Redesigning an antibody Fv against a Mesotoga DUF2188 protein

The target is a DUF2188 domain-containing protein from unclassified Mesotoga: MDHHEELRKIPSISEEIIENIYHVRPHEGSWIVDHESEERIIHRFDEKDDTITAASELAGSSPEGKLVIHDSKGNVDRDETVRIR

The starting antibody Fv, numbered sequentially along each chain: VH: QVQLQQPGAELVKPGASVKLSCKASGYSYTIFAINWVKQRPGQGLEWIGNIFLEDGKAHYNEKFKNKATLTVDTSSSTAYMQLSSLTSDDSAVYYCANFFIRDAYWGQGTLVTVSA VL: DIVMTQAAPSVPVTPGESVSISCRSSKSLDEGYIPTLLYWFLQRPGQSPQLLIYRVSNRASGVPDRFSGSGSGTAFTLRISRVEAEDVGVYYCLQRSFFPPTFGAGTKLELK

Structure prediction before any mutation:
Amino acid sequence: MDHHEELRKIPSISEEIIENIYHVRPHEGSWIVDHESEERIIHRFDEKDDTITAASELAGSSPEGKLVIHDSKGNVDRDETVRIR
Amino acid sequence: QVQLQQPGAELVKPGASVKLSCKASGYSYTIFAINWVKQRPGQGLEWIGNIFLEDGKAHYNEKFKNKATLTVDTSSSTAYMQLSSLTSDDSAVYYCANFFIRDAYWGQGTLVTVSA
Amino acid sequence: DIVMTQAAPSVPVTPGESVSISCRSSKSLDEGYIPTLLYWFLQRPGQSPQLLIYRVSNRASGVPDRFSGSGSGTAFTLRISRVEAEDVGVYYCLQRSFFPPTFGAGTKLELK
Repeated sequence: MDHHEELRKIPSISEEIIENIYHVRPHEGSWIVDHESEERIIHRFDEKDDTITAASELAGSSPEGKLVIHDSKGNVDRDETVRIR
Repeated sequence: QVQLQQPGAELVKPGASVKLSCKASGYSYTIFAINWVKQRPGQGLEWIGNIFLEDGKAHYNEKFKNKATLTVDTSSSTAYMQLSSLTSDDSAVYYCANFFIRDAYWGQGTLVTVSA
Repeated sequence: DIVMTQAAPSVPVTPGESVSISCRSSKSLDEGYIPTLLYWFLQRPGQSPQLLIYRVSNRASGVPDRFSGSGSGTAFTLRISRVEAEDVGVYYCLQRSFFPPTFGAGTKLELK
């Protein structure tokens, strides 16, 4: 699974900071939410917007949560710090 | 399918505390947040806070941070809200709800009556 | 906190009419490509709220197509074409785009 290159400012990553980063990426014809440092799929949806919504809730459950959104080819399209939801 | 079960009513005295429960079942998501919502008689809806069943992380509306305390028992999929220092202003129906993606699931509500 | 304003506290209606219910936010709910989390609920007398519309304009499962949602920025509308007697109740908007989530005060739909 290819992780994006532009998660600047977290090079000295603690386990808590890594656990706050969630990805939305294409996977086998659908969209998934997974965690930066884990390979398990947390959510899967057929629509990207539903997947972004789910991932934003995960990222927003912690003060410095981040959401990394990939395009349909799997490249990082955008990353955001997400406020608590 | 997804169900949120709440007791129907609680009668409590001013100054006491009450602990309301919300038992979740039938959900398949790894992460499931229980939201708590207050509705006074004939009034609108107020969001109190939420709590995630998996890890017990809670978030509060500032208005309620000194009134409500949210906890979970993950093994029973049950969320709890404790309301402290009860007054007549706390008399209301309290709903638990999950707002997830395309769906919203609401408990039947617990009527809390604060009376001497 | 974001204030959600439903300017009409009640709307009298005759069955068969079409009506619109307005909800305005005190600041824009648009967050770029994160979806706008604006929801509409119906609370019938004596019942828990039920979801009608999620993410501004999407009907929840089982909701008749006479219900539609629209809007962006600060202005959102729920439209009910051909109102039926079962549509009586209080309609609430909810925003979850900015913490804390906030409800509008509700708009009661009543038969004339």

All structures and changes in binding described here are computed predictions, and none has been measured.

What happens with light-chain p.Tyr33Phe and p.Arg96Asn? Computed binding goes down sharply. In the starting design, Tyr33 rests against target Ile69 and Arg78, and Arg96 forms a salt bridge with target Glu57. Neutral asparagine cannot keep that charge pairing, a plausible cost, but the mutant has no reliable pose to inspect.

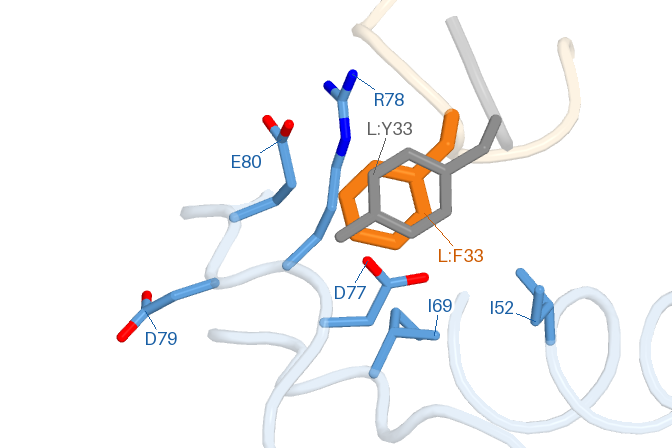
Light-chain p.Tyr33Phe near target Ile69 and Arg78, with the old side chain gray, the new one orange and target residues blue. In every panel, a dashed line is a polar contact in that particular model; the discussion ignores those that don't recur across predictions.

How about heavy-chain p.Ser28Thr and p.Ile101Pro with light-chain p.Glu31Gln and p.Ser97Met? This mutant ranks worse, so the starting design remains the incumbent, the best so far. Ile101 lies against target Phe45, Asp50, Thr53 and Ala54, Glu31 pairs with target Arg85, and the serines make little or no contact. The new pose is uncertain, leaving the cause open.

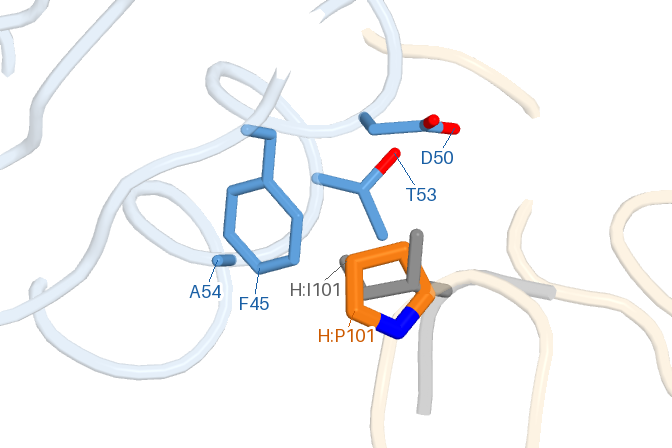
Heavy-chain p.Ile101Pro beside target Phe45, Asp50, Thr53 and Ala54.

What do heavy-chain p.Ile31Asp and p.Ala33Ser do alongside light-chain p.Ser97Phe? The mutant is predicted to bind more tightly and becomes the incumbent. Where Ile31 meets only target Leu58, Asp31 also reaches Ile42 and hydrogen-bonds to His43. Ser33 has no stable partner, and Phe97 just grazes target Gly60.

The pose shifts, adding hydrogen bonds from heavy-chain Thr30 to target Arg40 and from heavy-chain Asn50 to the target Ser61 backbone, while heavy-chain Arg102 loses its bridge to target Asp46. The new polar contacts may explain the gain, though no single replacement can claim it.

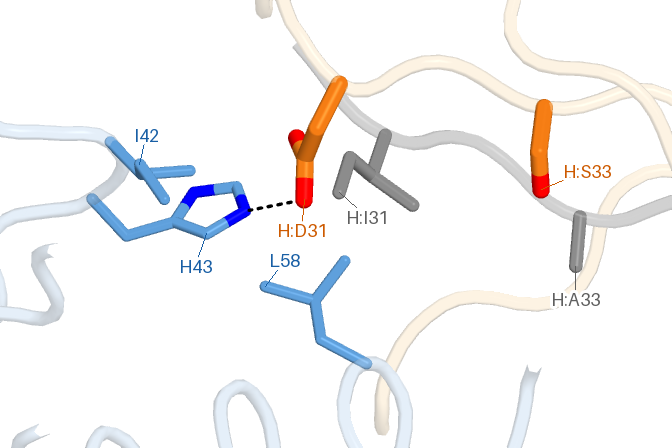
Heavy-chain p.Ile31Asp and p.Ala33Ser with target Ile42, His43 and Leu58.

Where do heavy-chain p.Lys57Thr and p.Ile101Pro with light-chain p.Glu31Leu lead? They give a far poorer predicted binder. In the incumbent, Lys57 and Glu31 hardly engage the target, while the Ile101 backbone hydrogen-bonds to target Glu57. Proline lacks a backbone amide hydrogen, but without a trustworthy pose the loss cannot be pinned on it.

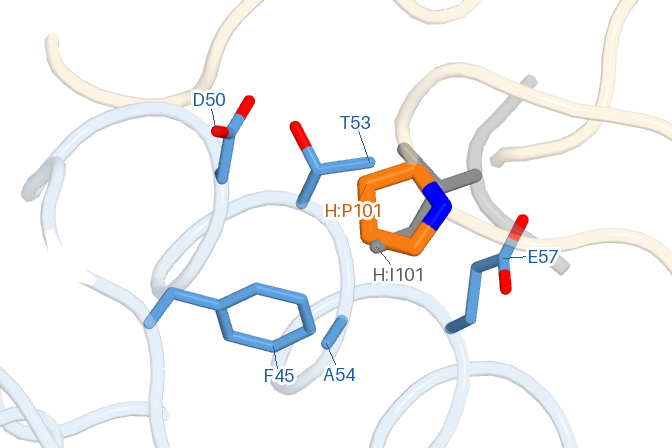
Heavy-chain p.Ile101Pro with target Phe45, Thr53, Ala54 and Glu57.

What if heavy-chain p.Ile101Pro comes with light-chain p.Pro101Tyr instead? Computed binding goes up, and both replacements are kept. The new proline sits against target Phe45, Asp50 and Thr53, and the tyrosine brushes target Glu57, where its predecessor has no lasting contact. Glu57 also gains a hydrogen bond from heavy-chain Ser33 and packing from heavy-chain Phe52. Proline's compact ring evidently can fit here, so its effect probably depends on the accompanying replacements.

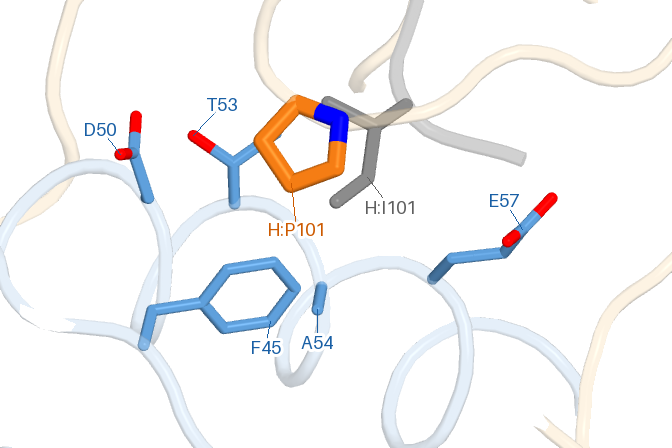
Heavy-chain p.Ile101Pro among target Phe45, Asp50, Thr53 and Glu57.

How does heavy-chain p.Lys57Leu fare with light-chain p.Tyr33Trp and p.Pro35Tyr? The combination ranks far worse and cannot be placed with confidence. Lys57 has no steady partner in the incumbent, but Tyr33 contacts target Arg78, and Pro35 nestles against Asp49 and Ile52 on the target helix. Larger rings may crowd this region, or the loop may need proline's stiffness.

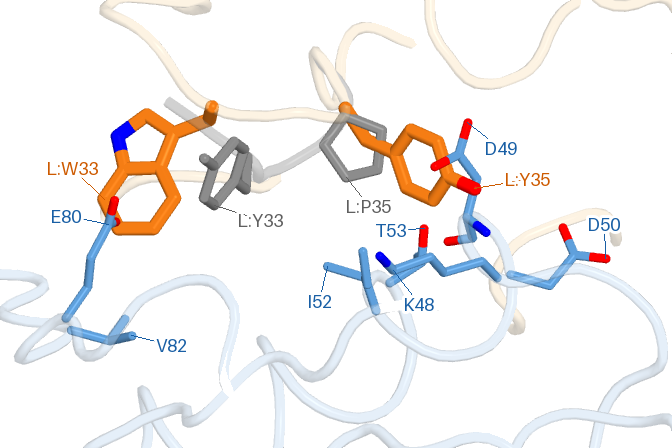
Light-chain p.Tyr33Trp and p.Pro35Tyr, laid onto the incumbent's pose, near target Lys48, Asp49 and Ile52.

Do heavy-chain p.Glu54Leu and p.Asp55Leu make a difference? Computed binding stays about level, and the incumbent stands. Neither acidic residue holds the target, and of the leucines only Leu55 skims target Tyr22 and Leu58. Hydrophobic side chains probably gain little where so little gets buried.

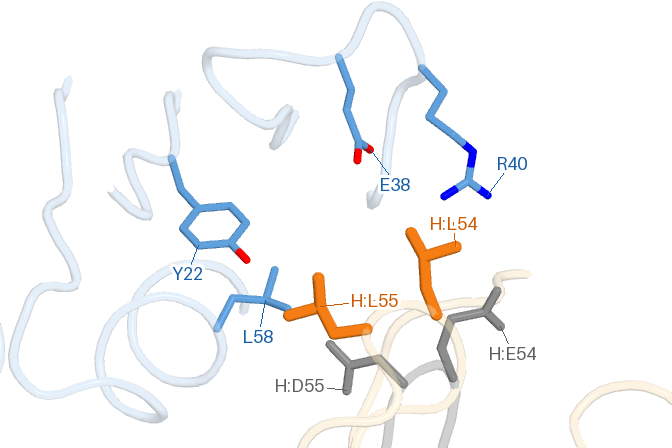
Heavy-chain p.Glu54Leu and p.Asp55Leu with target Tyr22, Glu38, Arg40 and Leu58.

What follows from heavy-chain p.Asp31Leu and p.Phe52Leu plus light-chain p.Phe98His? The mutant is predicted to bind much more weakly. Leu31 touches target Ile42 and Leu58 but gives up aspartate's salt bridge to Arg40 and the backbone hydrogen bond to His43. Leu52 retains little of phenylalanine's packing against target Glu57 and Leu58, while position 98 stays marginal. Losing polar contacts and packing together may account for the drop.

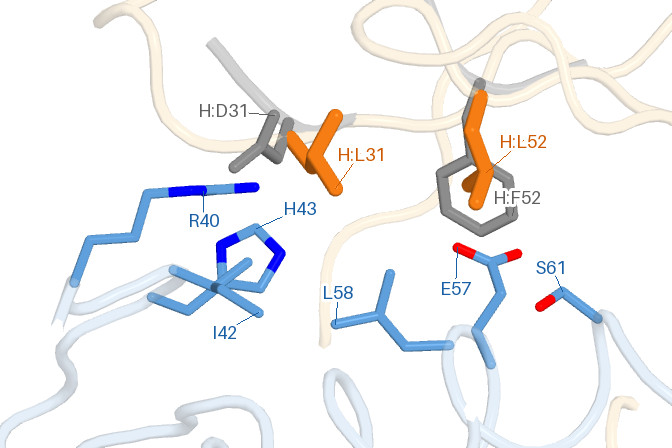
Heavy-chain p.Asp31Leu and p.Phe52Leu with target Arg40, His43, Glu57 and Leu58.

And heavy-chain p.Asp55Leu and p.Asp103Ser with light-chain p.Tyr33Glu and p.Phe98Glu? This is a better predicted binder, and all four replacements enter the incumbent. Glu33 trades tyrosine's contact with target Arg78 for a salt bridge to Lys48 and packing against Ile69. Glu98 settles against target Arg85, and neither heavy-chain position makes steady contact.

Elsewhere, light-chain Arg96 regains its bridge to target Glu57, and heavy-chain Lys57 hydrogen-bonds to the target Ser61 backbone. Glutamate plausibly suits the target's basic residues, but the replacements are not tested separately.

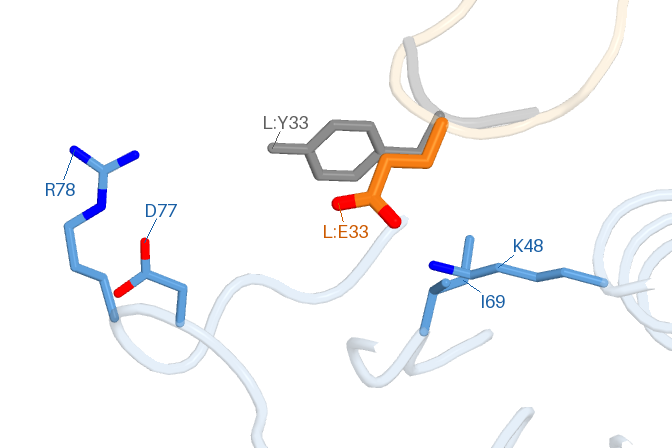
Light-chain p.Tyr33Glu with target Lys48, Ile69, Asp77 and Arg78.

What comes of heavy-chain p.Phe52Leu and p.Lys57Thr with light-chain p.Glu31Leu? Computed binding goes down. Leu31 finds target Val82, but position 52 lets go of target Glu57 and Leu58, and position 57 releases Ser61. The links from heavy-chain Asp31 to target His43 and from light-chain Glu33 to target Lys48 also disappear, so several small losses may be adding up.

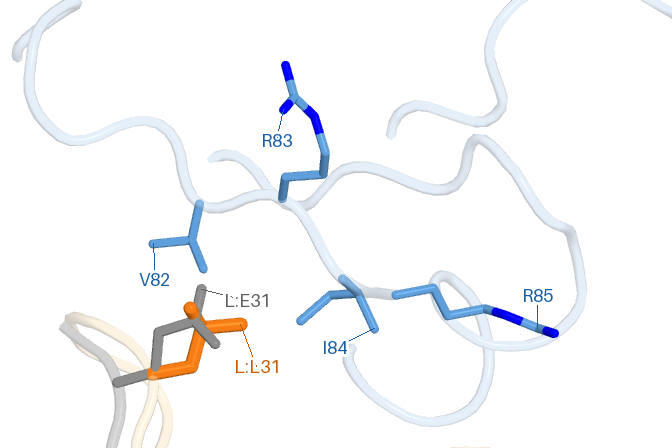
Light-chain p.Glu31Leu beside target Val82, Arg83, Ile84 and Arg85.

How does light-chain p.Glu31Leu behave when paired with heavy-chain p.Tyr29Phe? The mutant ranks about the same and is not kept. Leu31 again swaps a glancing contact with target Arg83 for packing against Val82, and position 29 stays disengaged. That suggests this leucine alone does not explain the previous loss.

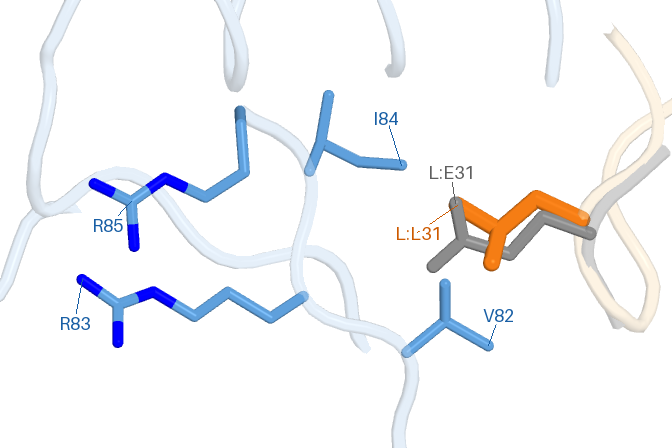
Light-chain p.Glu31Leu near the target's tail, Val82 to Arg85.

What about reverting with heavy-chain p.Asp31Ile while adding light-chain p.Arg96Phe? The result is a poorer predicted binder. In a shifted pose, Ile31 lies against target Ile42 and Leu58 without the backbone hydrogen bond to His43, and Phe96 finds no stable partner. Target Glu57 loses both the arginine's salt bridge and a hydrogen bond from light-chain Tyr101. New packing by heavy-chain Phe100 against target His43 and Phe45 apparently cannot compensate.

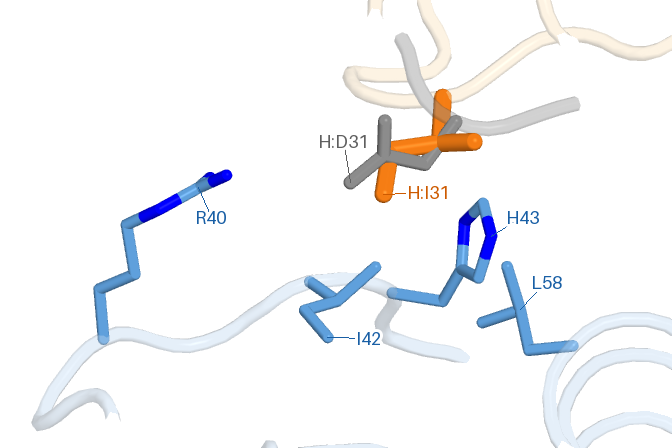
Heavy-chain p.Asp31Ile with target Arg40, Ile42, His43 and Leu58.

What is the effect of heavy-chain p.Phe52Leu and p.Glu54Leu? Predicted binding is essentially unchanged, so the incumbent stays. Leu52 keeps contact with target Glu57 but not Leu58, position 54 remains free, and heavy-chain Asp31 loses its hydrogen bond to target His43. Neither that bond nor the aromatic ring seems indispensable.

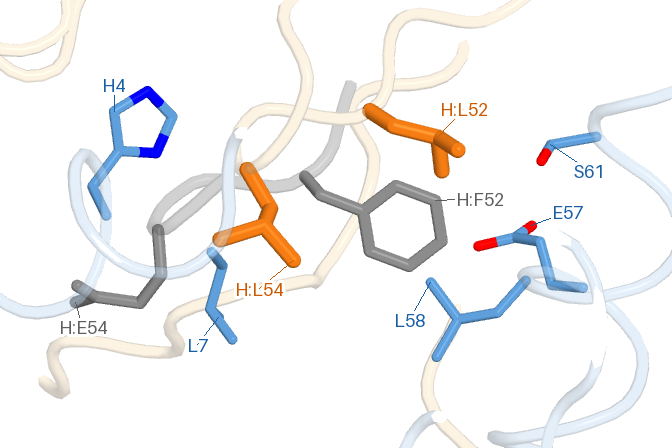
Heavy-chain p.Phe52Leu and p.Glu54Leu with target Glu57, Leu58 and Ser61.

How does heavy-chain p.Arg102Lys combine with light-chain p.Pro35Arg, p.Tyr39Trp and p.Arg96Tyr? Computed binding goes down steeply, and no dependable pose emerges. In the incumbent, Arg102 and Arg96 pair with target Asp50 and Glu57 respectively, Pro35 meets target Asp49 and Ile52, and Tyr39 lightly touches target Thr53. Every replacement faces the same helix and could disturb the fit along it.

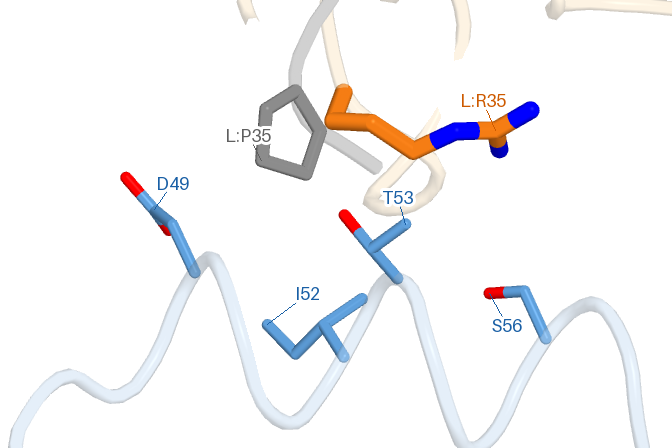
Light-chain p.Pro35Arg with target Asp49, Ile52, Thr53 and Ser56.

Do heavy-chain p.Tyr29Phe and p.Lys57Gly move the prediction? Hardly: the mutant ranks alongside the incumbent, which is retained. Position 29 still has no partner, and glycine gives up lysine's hold on target Ser61. Light-chain Phe99 now contacts that serine, and light-chain Glu31 pairs with target Arg83 as Glu33 releases target Lys48. These exchanges may roughly cancel.

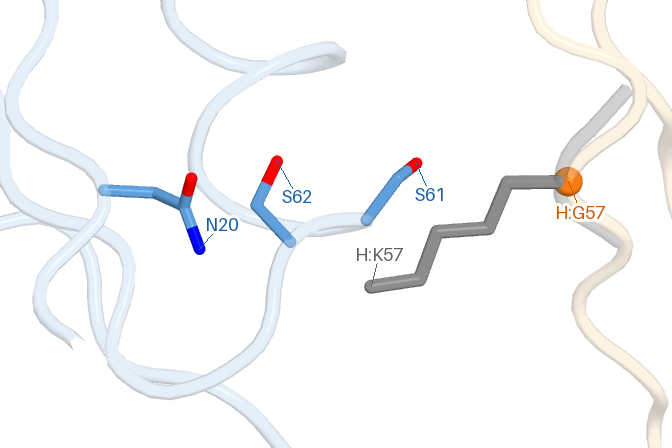
Heavy-chain p.Lys57Gly near target Asn20, Ser61 and Ser62.

What do heavy-chain p.Phe32Val and p.Arg102Val bring with light-chain p.Glu31Tyr and p.Pro35Arg? This mutant is predicted to bind far more weakly. It removes the ring that rests on target His43, the charge that pairs with target Asp50 and the proline beside target Ile52, whereas Glu31 has little contact to lose. Its placement is too uncertain to show which change matters most.

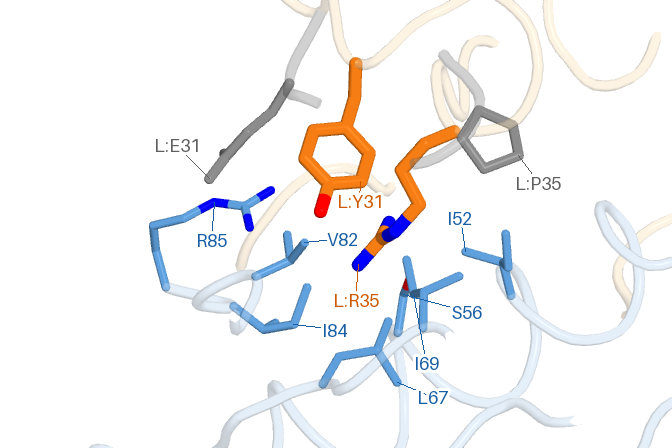
Light-chain p.Pro35Arg and p.Glu31Tyr, laid onto the incumbent's pose, near target Ile52, Ser56, Val82 and Ile84.

What happens with light-chain p.Arg55Lys and p.Tyr101Asp? The pair ranks far worse. Lys55 preserves arginine's salt bridge to target Asp50 and hydrogen bond to Thr53, and adds a bridge to Asp49. Asp101 abandons tyrosine's hydrogen bond to target Glu57 and pairs with Arg85, while contacts with target His43, Ile52 and Ser61 are lost elsewhere. A negative charge near Glu57 may be unwelcome, but the contacts do not clearly explain so large a fall.

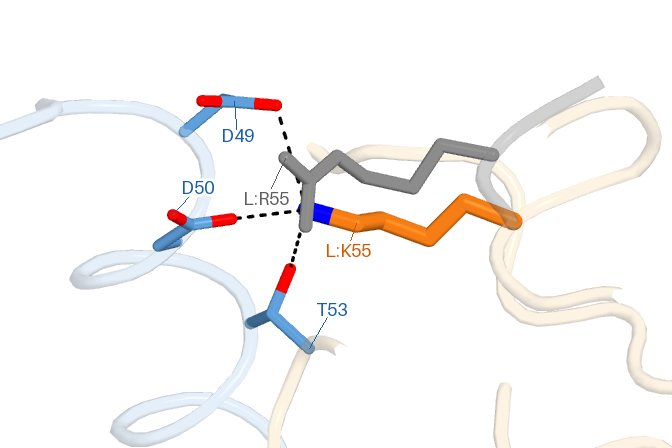
Light-chain p.Arg55Lys with target Asp49, Asp50 and Thr53.

How do heavy-chain p.Asn50Phe and p.Phe52Asp compare with the incumbent? Computed binding holds roughly steady, and neither is adopted. Asp52 loses the old ring's contact with target Glu57 and Leu58, while Phe50 lies against Glu57 and Ser61, where asparagine only grazes Glu57. One ring may be standing in for the other.

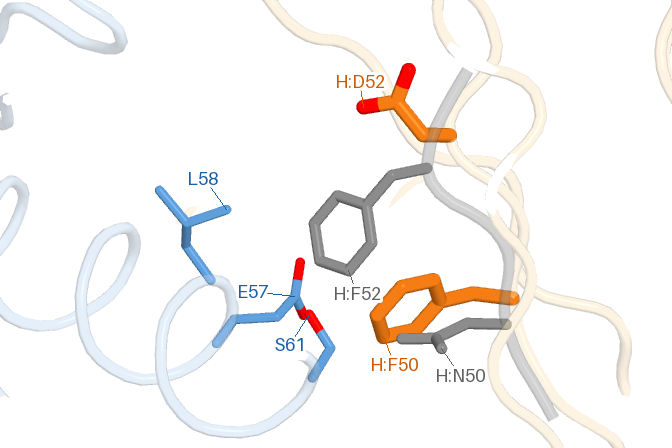
Heavy-chain p.Phe52Asp and p.Asn50Phe with target Glu57, Leu58 and Ser61.

The best design overall carries heavy-chain p.Ile31Asp, p.Ala33Ser, p.Asp55Leu, p.Ile101Pro and p.Asp103Ser, with light-chain p.Tyr33Glu, p.Ser97Phe, p.Phe98Glu and p.Pro101Tyr. It is a far better predicted binder than the start, with moderate confidence in its modelled interface.

Its sequence is: VH: QVQLQQPGAELVKPGASVKLSCKASGYSYTDFSINWVKQRPGQGLEWIGNIFLELGKAHYNEKFKNKATLTVDTSSSTAYMQLSSLTSDDSAVYYCANFFPRSAYWGQGTLVTVSA VL: DIVMTQAAPSVPVTPGESVSISCRSSKSLDEGEIPTLLYWFLQRPGQSPQLLIYRVSNRASGVPDRFSGSGSGTAFTLRISRVEAEDVGVYYCLQRFEFPYTFGAGTKLELK

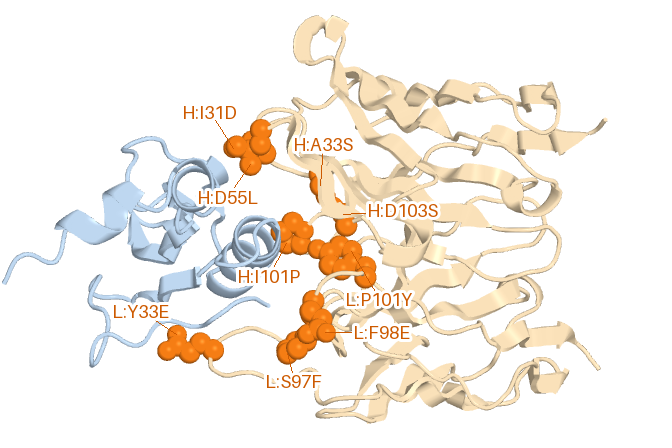
The whole final complex, with the target pale blue, the binder pale orange and side chains that differ from the start as orange spheres.

The predictions favor a binder that meets the target's acidic helix with positive charges and hydrogen-bond donors. Heavy-chain Arg102 and light-chain Arg55 pair with target Asp50, while light-chain Arg96, light-chain Tyr101 and heavy-chain Ser33 engage target Glu57. Compact nonpolar side chains supply the packing: heavy-chain Pro101 and light-chain Ile34, Pro35 and Leu37 together cover target Phe45, Ile52 and Thr53.

Around that core, the predictions favor heavy-chain Asp31 and aromatic Phe32 by target His43, and glutamates at light-chain 33 and 98 near target Lys48 and Arg85. Heavy-chain 29, 54 and 55 appear tolerant, as do 52 and 57 in some combinations, although changing both accompanies a predicted loss.

Avoid replacing those arginines, putting bulky residues at light-chain 35, placing an acid at light-chain 101 or making heavy-chain 31 hydrophobic again. Every mutant that does so is a poorer predicted binder, though each carries other replacements too, so these preferences are inferred from combinations.